# A Helical Minibinder Against the Flagellar Protein FliJ

Target, FliJ from a Syntrophomonadaceae bacterium: MNRFKFRLQTPYDLASWREKQAKQELREKQMVYDREEECLNEKLAGMRSLIDEERSLQGKNVSIDNMVMLKELQNLSKAVVQLQTEVVKQALTELEESRHELKEVSREKKSMEKLRERRYARYLYECQWREQSAIDEAAVTGFWRKHNGST

Starting binder, a 65-residue minibinder: MSFEEKLKELRELAAEYLKERGDEEFRVLFEELFEALPKLEKTDPEAADKFLESVLDEFKESLKR

Computed backbone of the complex, before any changes:
Amino acid sequence: MNRFKFRLQTPYDLASWREKQAKQELREKQMVYDREEECLNEKLAGMRSLIDEERSLQGKNVSIDNMVMLKELQNLSKAVVQLQTEVVKQALTELEESRHELKEVSREKKSMEKLRERRYARYLYECQWREQSAIDEAAVTGFWRKHNGST
Amino acid sequence: MSFEEKLKELRELAAEYLKERGDEEFRVLFEELFEALPKLEKTDPEAADKFLESVLDEFKESLKR
């Protein structure tokens, strides 16, 4: 019983290690995505504030220099939002890839677990078969020794 | 030009722009660009370079005024 060796133990250990690494990577990618999404929301709020400022100035006598500056701020804020949107899209793509990878390595690990379980069950059955065969052979051999060797 | 050399050029242009305008809101927005560009460069270098070039061109035009 204590002599069971699973010949695929090293691939099993590798599959377990891969699952652990994939879980860690997923947590890291989730954290990055959450942080970048929050960052985007902050930048959107800033841009909305600039739009609200422009609306509050409608119908008022405001210098041309102030309106040009406000428009330049809006344009720069828009560029910042566009850039952060791409950062978020990339983080989401990487998060989805990490989710897919975890699903694949988990399936591989489960396949190895089931294979190990089947081979261990077969090993136990074979041990019982060998034990029973040895018992039957010893009984037959002992019977022959009793009847043939005692003389 | 490398991405880092273009980023350095943008920092120099931003400093010159802020000297002429001295506006805190512009400074904050420039800082947000400088924070985000390296993040995108790590995951999509071509997109980051494209954005950086576009912003550089825009500010070179703005400074001509």

The site lies on the target's helices. A nonpolar strip of Met69, Leu73, Leu76, Val80, Leu83 and Val87 is bordered by charged residues, including Glu36, Lys43, Glu72 and Glu86. The binder lays its second helix along this strip, with its first and third helices alongside.

All structures and outcomes here are model predictions, untested by experiment. Each step alters the parent sequence, the best design so far, and is compared with it.

## The Met69 end and the second helix

Step 1 is F26L. The binder's Phe26 rests against the target's Met69, Glu72 and Leu73. With F26L, the binder is predicted to hold the target far less firmly. No reliable bound arrangement emerges. Leucine is also nonpolar, so the ring's breadth and flatness probably matter here. Phe26 stays.

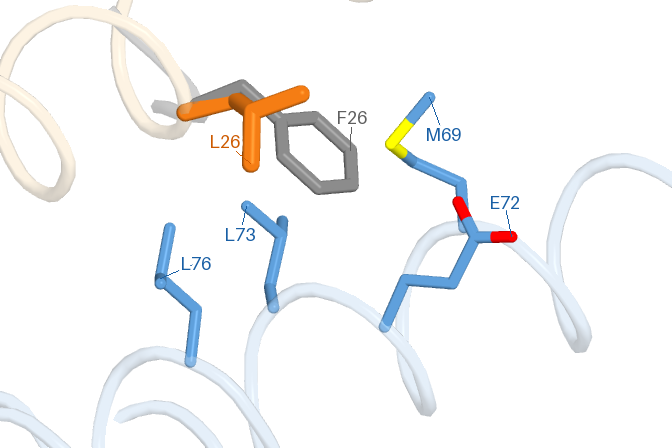
F26L near the target's Met69, Glu72, Leu73 and Leu76, with the old side chain gray, the new one orange and target residues blue. These views use one predicted model apiece and draw its polar contacts as dashes; the discussion ignores those that don't recur across predictions.

Step 2 combines F26R, E32F and A36E. Besides Phe26, this replaces the binder's Glu32, which meets the target's Lys43 and Val80, and Ala36, which meets its Leu83. There is reason to expect that the combination makes binding weaker. The variant's placement is uncertain, and it is dropped. New charges facing nonpolar surface could be costly, but no substitution can be singled out.

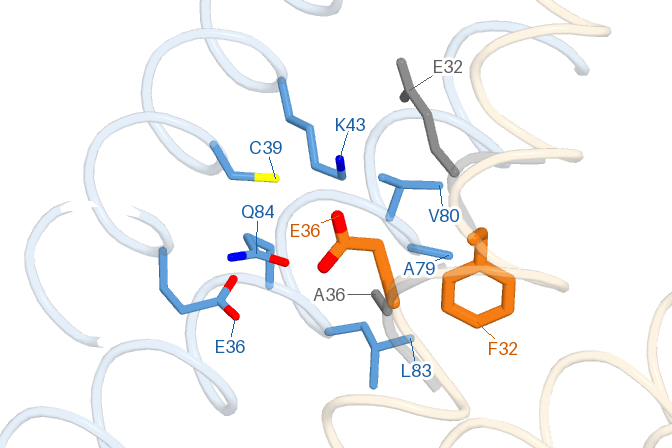
E32F and A36E overlaid on the earlier pose, near the target's Glu36, Lys43, Val80 and Leu83.

Step 3 pairs D23L with E35A. The binder's loop residue Asp23 grazes the target's Met69, while Glu35 has no lasting partner on the target. As a result of the pair, predicted affinity is lost, and the parent stays. The complex cannot be modelled with confidence, and the sparse original contacts do not explain why.

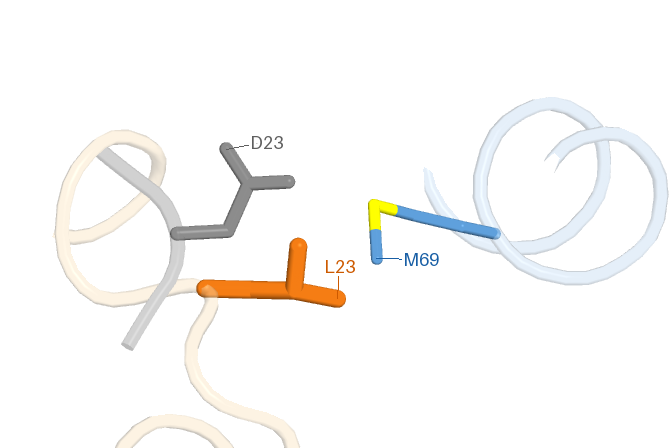
D23L overlaid on the earlier pose, beside the target's Met69.

Step 4 brings Y17H, E25S and E32V. The binder's Tyr17 hydrogen-bonds to the target's Glu72, Glu25 leans on Leu73, and Glu32 lies against Lys43 and Val80. The modelled interaction between the target and this variant suffers, and its docking is unresolved. All three replacements are shorter and may no longer reach their partners. None is kept.

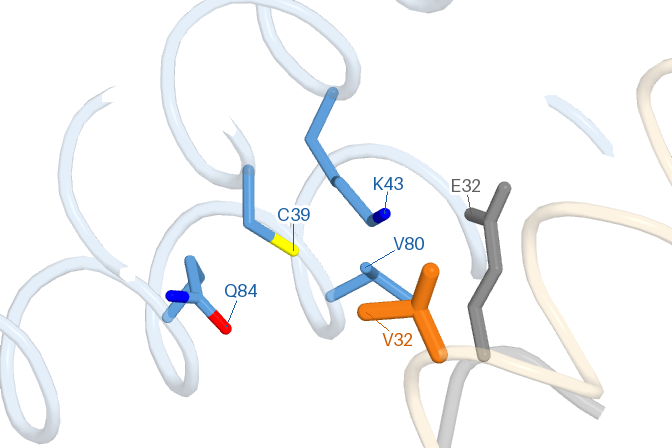
E32V near the target's Cys39, Lys43, Val80 and Gln84.

## Around Leu76 and Leu83

Step 5 joins F30M and A36R, at binder residues touching the target's Leu76 and Leu83, respectively. Predicted affinity weakens sharply, and no dependable pose is found. Losing a rigid ring or crowding a charge against Leu83 could each be responsible. The parent is unchanged.

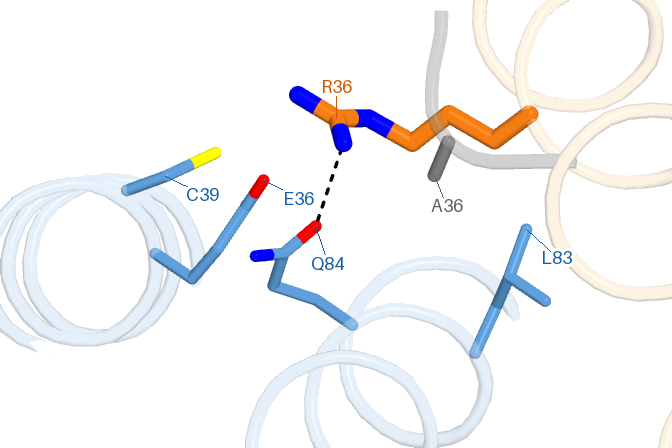
A36R near the target's Glu36, Cys39, Leu83 and Gln84.

Step 6 is A36L alone, replacing the methyl group that touches the target's Leu83. With A36L, the binder is predicted to hold the target far more firmly. Leu36 reaches the target's Val80 and Gln84 as well as Leu83, and probably buries nonpolar surface that alanine leaves uncovered. This variant becomes the parent sequence.

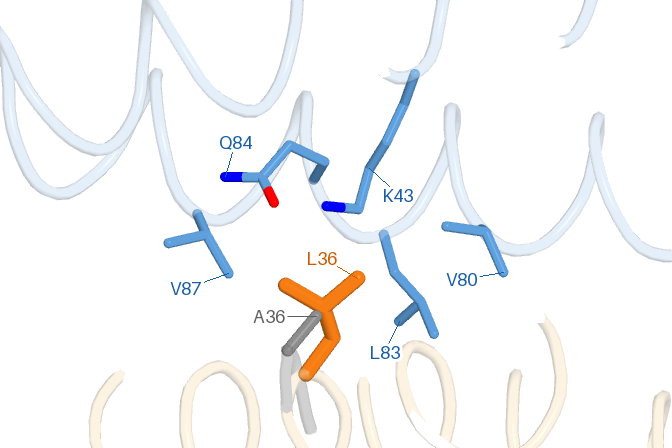
A36L among the target's Lys43, Val80, Leu83, Gln84 and Val87.

Step 7 combines L29M with L36A. The binder's Leu29 sits against the target's Leu76 and Ser77, and Leu36 against Val80, Leu83 and Gln84. There is reason to expect much weaker binding, and the variant has no trustworthy placement. Reversing the previous substitution may be explanation enough, so the effect of Met29 remains unknown. Both leucines stay.

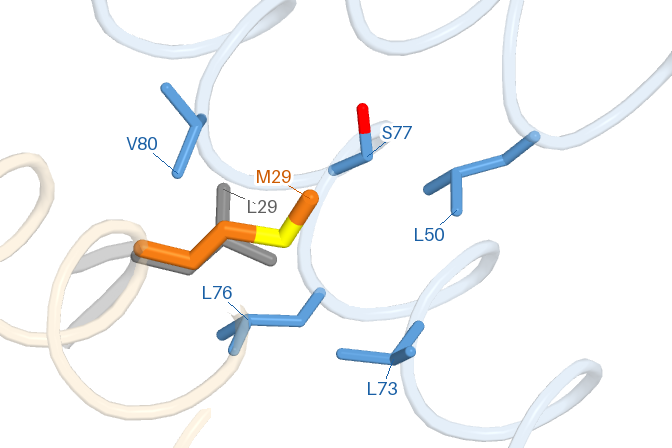
L29M near the target's Leu50, Leu73, Leu76, Ser77 and Val80.

Step 8 makes F26W, L36N and K39L. Along with the Phe26 and Leu36 contacts, it involves the binder's Lys39, which forms a salt bridge with the target's Glu36 and touches Val87. As a result, much predicted affinity is lost, and the bound geometry is uncertain. A bulkier ring, a polar amide on the nonpolar strip and a missing charge are all plausible causes. The parent stands.

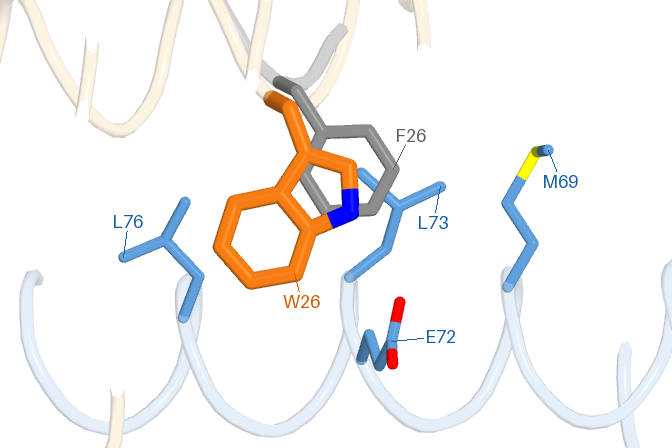
F26W overlaid on the earlier pose, near the target's Met69, Glu72, Leu73 and Leu76.

## The aromatic flanks and the loop

Step 9 pairs Y17F with F51Y. The binder's Tyr17 hydrogen-bonds to the target's Glu72, and Phe51 covers Ala79, Gln82 and Leu83. The modelled interaction is essentially unaffected. Phe17 still touches Glu72, Tyr51 trades Ala79 for Glu86, and the binder's Glu58 meets the target's Asn75. Keeping both rings may matter more than the hydroxyls, though opposing effects could cancel. Neither substitution is adopted.

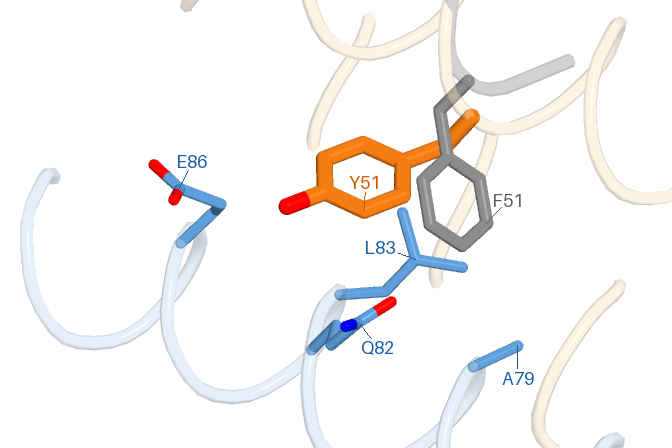
F51Y beside the target's Ala79, Gln82, Leu83 and Glu86.

Step 10 is F30T, replacing a binder ring that lies on the target's Leu76. The substitution weakens predicted affinity and is discarded. Thr30 only brushes Leu76. The binder's Phe26 gains contact with that leucine but leaves Met69 and Glu72, while Arg21 picks up Met69. The large side chain at position 30 seems both to cover Leu76 and to support its neighbor.

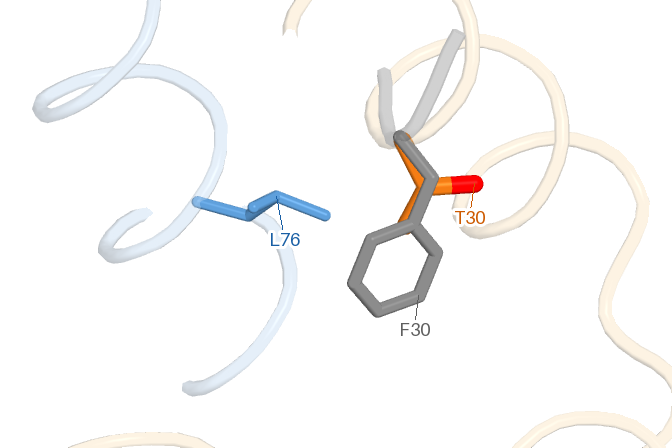
F30T beside the target's Leu76.

Step 11 introduces D23V, L36T and L40D. The binder's Asp23 skims the target's Met69, Leu36 contacts Val80, Leu83 and Gln84, and Leu40 touches Glu86. With these substitutions, the binder is predicted to hold the target about as firmly. However, it docks differently: Val23 meets the target's Val68, while Thr36 and Asp40 make no persistent contact. The result therefore says little about polar residues in the original arrangement, and the parent is retained.

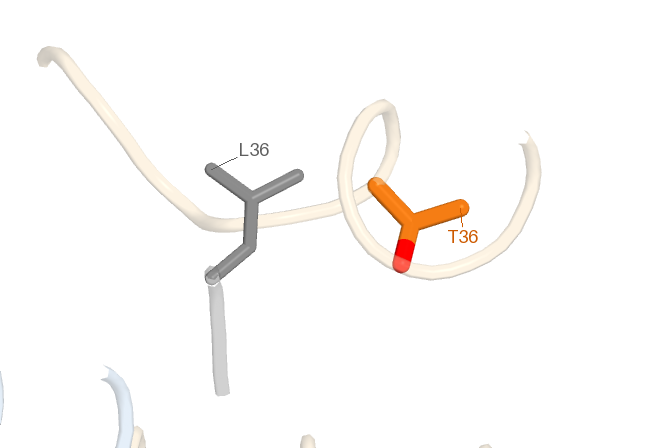
L36T, with the old binder overlaid on the new pose and no target residue near enough to draw.

## The Glu36 and Gln90 end and its neighbors

Step 12 is T43R, at a binder residue touching the target's Gln90. There is reason to expect that T43R makes binding neither stronger nor weaker. Arg43 keeps Gln90, reaches Ala91 and hydrogen-bonds to the backbone of Val87. At this edge, the cost of ordering a long side chain may offset the added contacts. It is not carried forward.

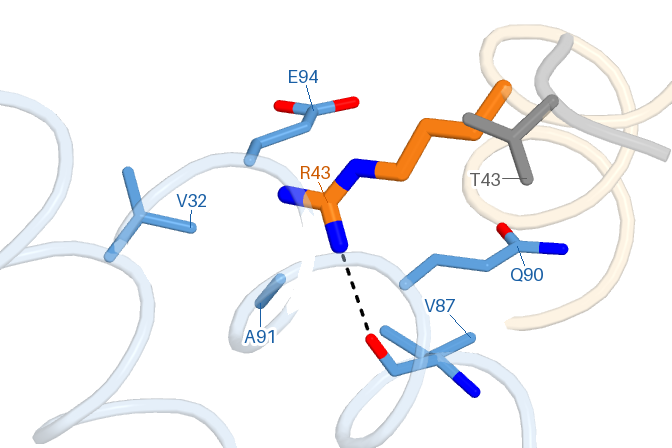
T43R near the target's Val32, Val87, Gln90, Ala91 and Glu94.

Step 13 is K39E, reversing the charge of the binder lysine that pairs with the target's Glu36 and lies against Val87. As a result of K39E, a great deal of predicted affinity is lost. No convincing complex is obtained. An attraction to Glu36 has probably become a repulsion, and Lys39 stays.

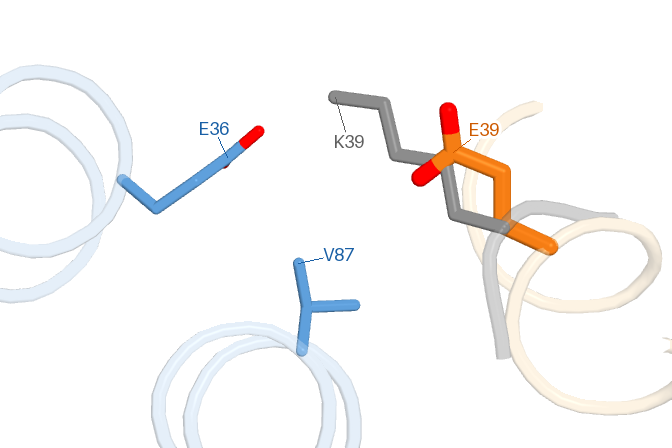
K39E beside the target's Glu36 and Val87.

Step 14 couples L36M with F51R. The binder's Leu36 touches the target's Val80, Leu83 and Gln84, and Phe51 touches Ala79, Gln82 and Leu83. The modelled interaction suffers. Met36 exchanges Val80 for Lys43, and Arg51 gives up Ala79 while forming a salt bridge with Glu86. Among other shifts, the binder's Glu32 forms a salt bridge with the target's Lys43, and Lys39 leaves Val87. The new ion pairs apparently fail to repay the altered nonpolar fit, so the parent stays.

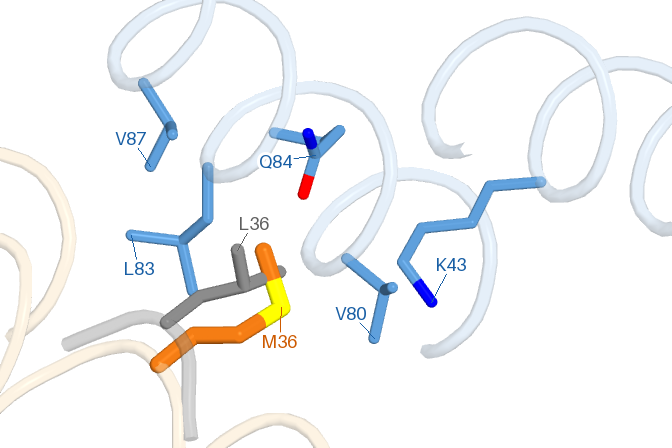
L36M among the target's Lys43, Val80, Leu83, Gln84 and Val87.

Step 15 makes E32Q and T43S. The binder's Glu32 lies against the target's Lys43 and Val80, and Thr43 against Gln90. The pair improves predicted affinity and enters the parent sequence. Both new residues keep the same partners, so the contacts do not explain the gain. A neutral amide may be easier to bury beside Val80, but serine could equally contribute.

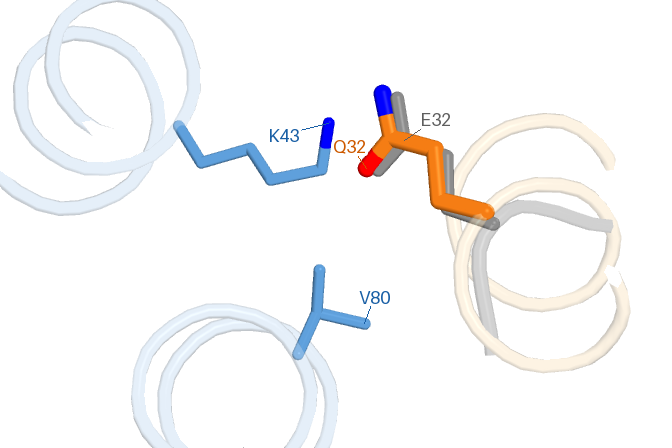
E32Q beside the target's Lys43 and Val80.

## The third helix and the target's acidic residues

Step 16 is L56I, at a third-helix position with no consistent target contact. With L56I, the binder is predicted to hold the target about as firmly. Ile56 also stays clear of the target, as expected for a conservative exchange away from the interface. Leu56 is kept.

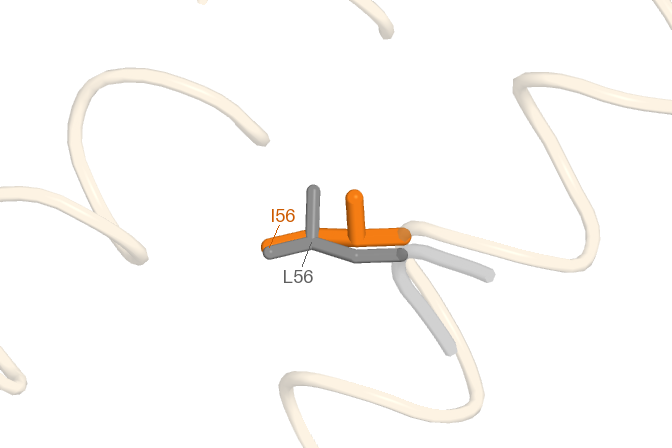
L56I, with no target residue near enough to draw.

Step 17 is K39S, again at the binder's partner for the target's Glu36 and Val87. There is reason to expect that K39S makes binding much weaker. Ser39 engages neither residue, and new contacts elsewhere, from the binder's Phe26 to Leu76 and Glu58 to Asn75, do not compensate. Serine brings no repelling charge, which suggests that lysine's own charge and reach are valuable. The parent stands.

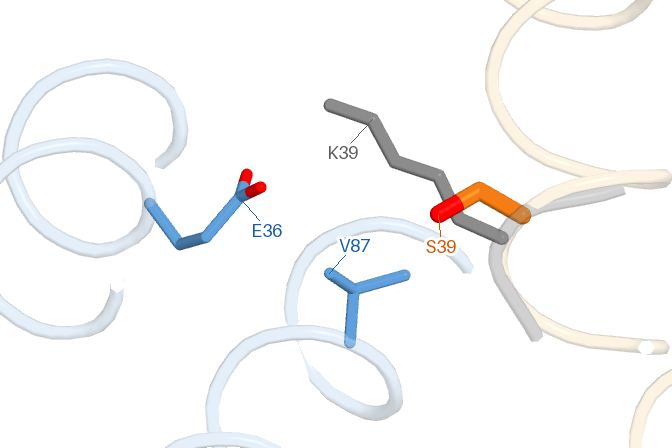
K39S near the target's Glu36 and Val87.

Step 18 combines E25R, F26Y and S62M. The binder's Glu25 touches the target's Leu73, Phe26 rests on Met69, Glu72 and Leu73, and Ser62 only just reaches Glu72. As a result of the three, predicted affinity is gained, and all are kept. Arg25 retains Leu73 and forms a salt bridge with the target's Glu53. Tyr26 preserves the ring's contacts and adds hydrogen bonds to Glu72 and the Met69 backbone, while Met62 settles against Glu72 and Asn75. Elsewhere, the binder's Asp23, Leu29 and Leu33 gain contact with Met69, Leu73 and Ala79, respectively, whereas Tyr17 loses its hydrogen bond and Leu40 leaves Glu86. Any of the substitutions could contribute to the gain.

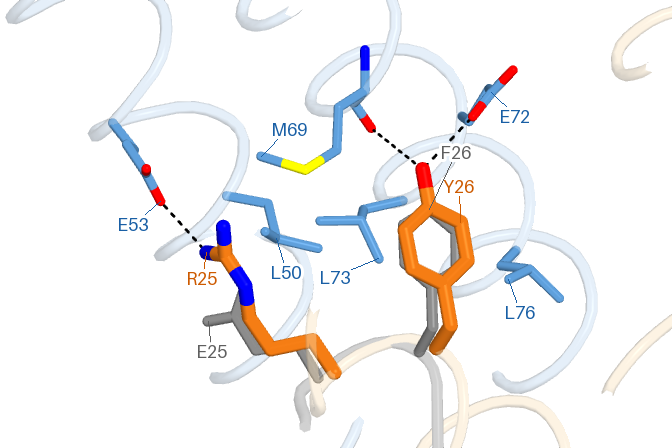
F26Y and E25R near the target's Leu50, Glu53, Met69, Glu72, Leu73 and Leu76.

## The complete interface

The best design carries E25R, F26Y, E32Q, A36L, T43S and S62M. Its interface is modelled with confidence, and it is predicted to bind far better than the starting sequence.

Final binder: MSFEEKLKELRELAAEYLKERGDERYRVLFEQLFELLPKLEKSDPEAADKFLESVLDEFKEMLKR

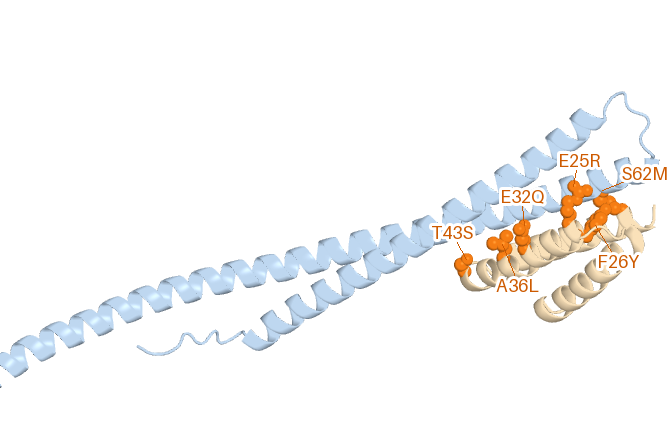
The final complex, with the target pale blue, the binder pale orange and side chains that differ from the start as orange spheres.

The predictions favor close nonpolar coverage of the target's strip, with charged partners along its borders. The clearest preferences in the binder are leucine at 36, over the target's Leu83, and lysine at 39, opposite its Glu36. Position 26 suits phenylalanine or tyrosine against Met69, Glu72 and Leu73, and position 30 suits a large nonpolar side chain over Leu76. The binder's Leu29, Leu33, Leu37, Leu40, Phe51 and Phe59 complete the cover, and Arg21 pairs with the target's Glu72.

Arginine at 25, tyrosine at 26 and methionine at 62 are favored as a group, as are glutamine at 32 and serine at 43. The predictions argue against leucine at 26, threonine at 30, alanine at 36 and an acidic or short residue at 39. They also caution against giving up nonpolar fit merely to add a salt bridge.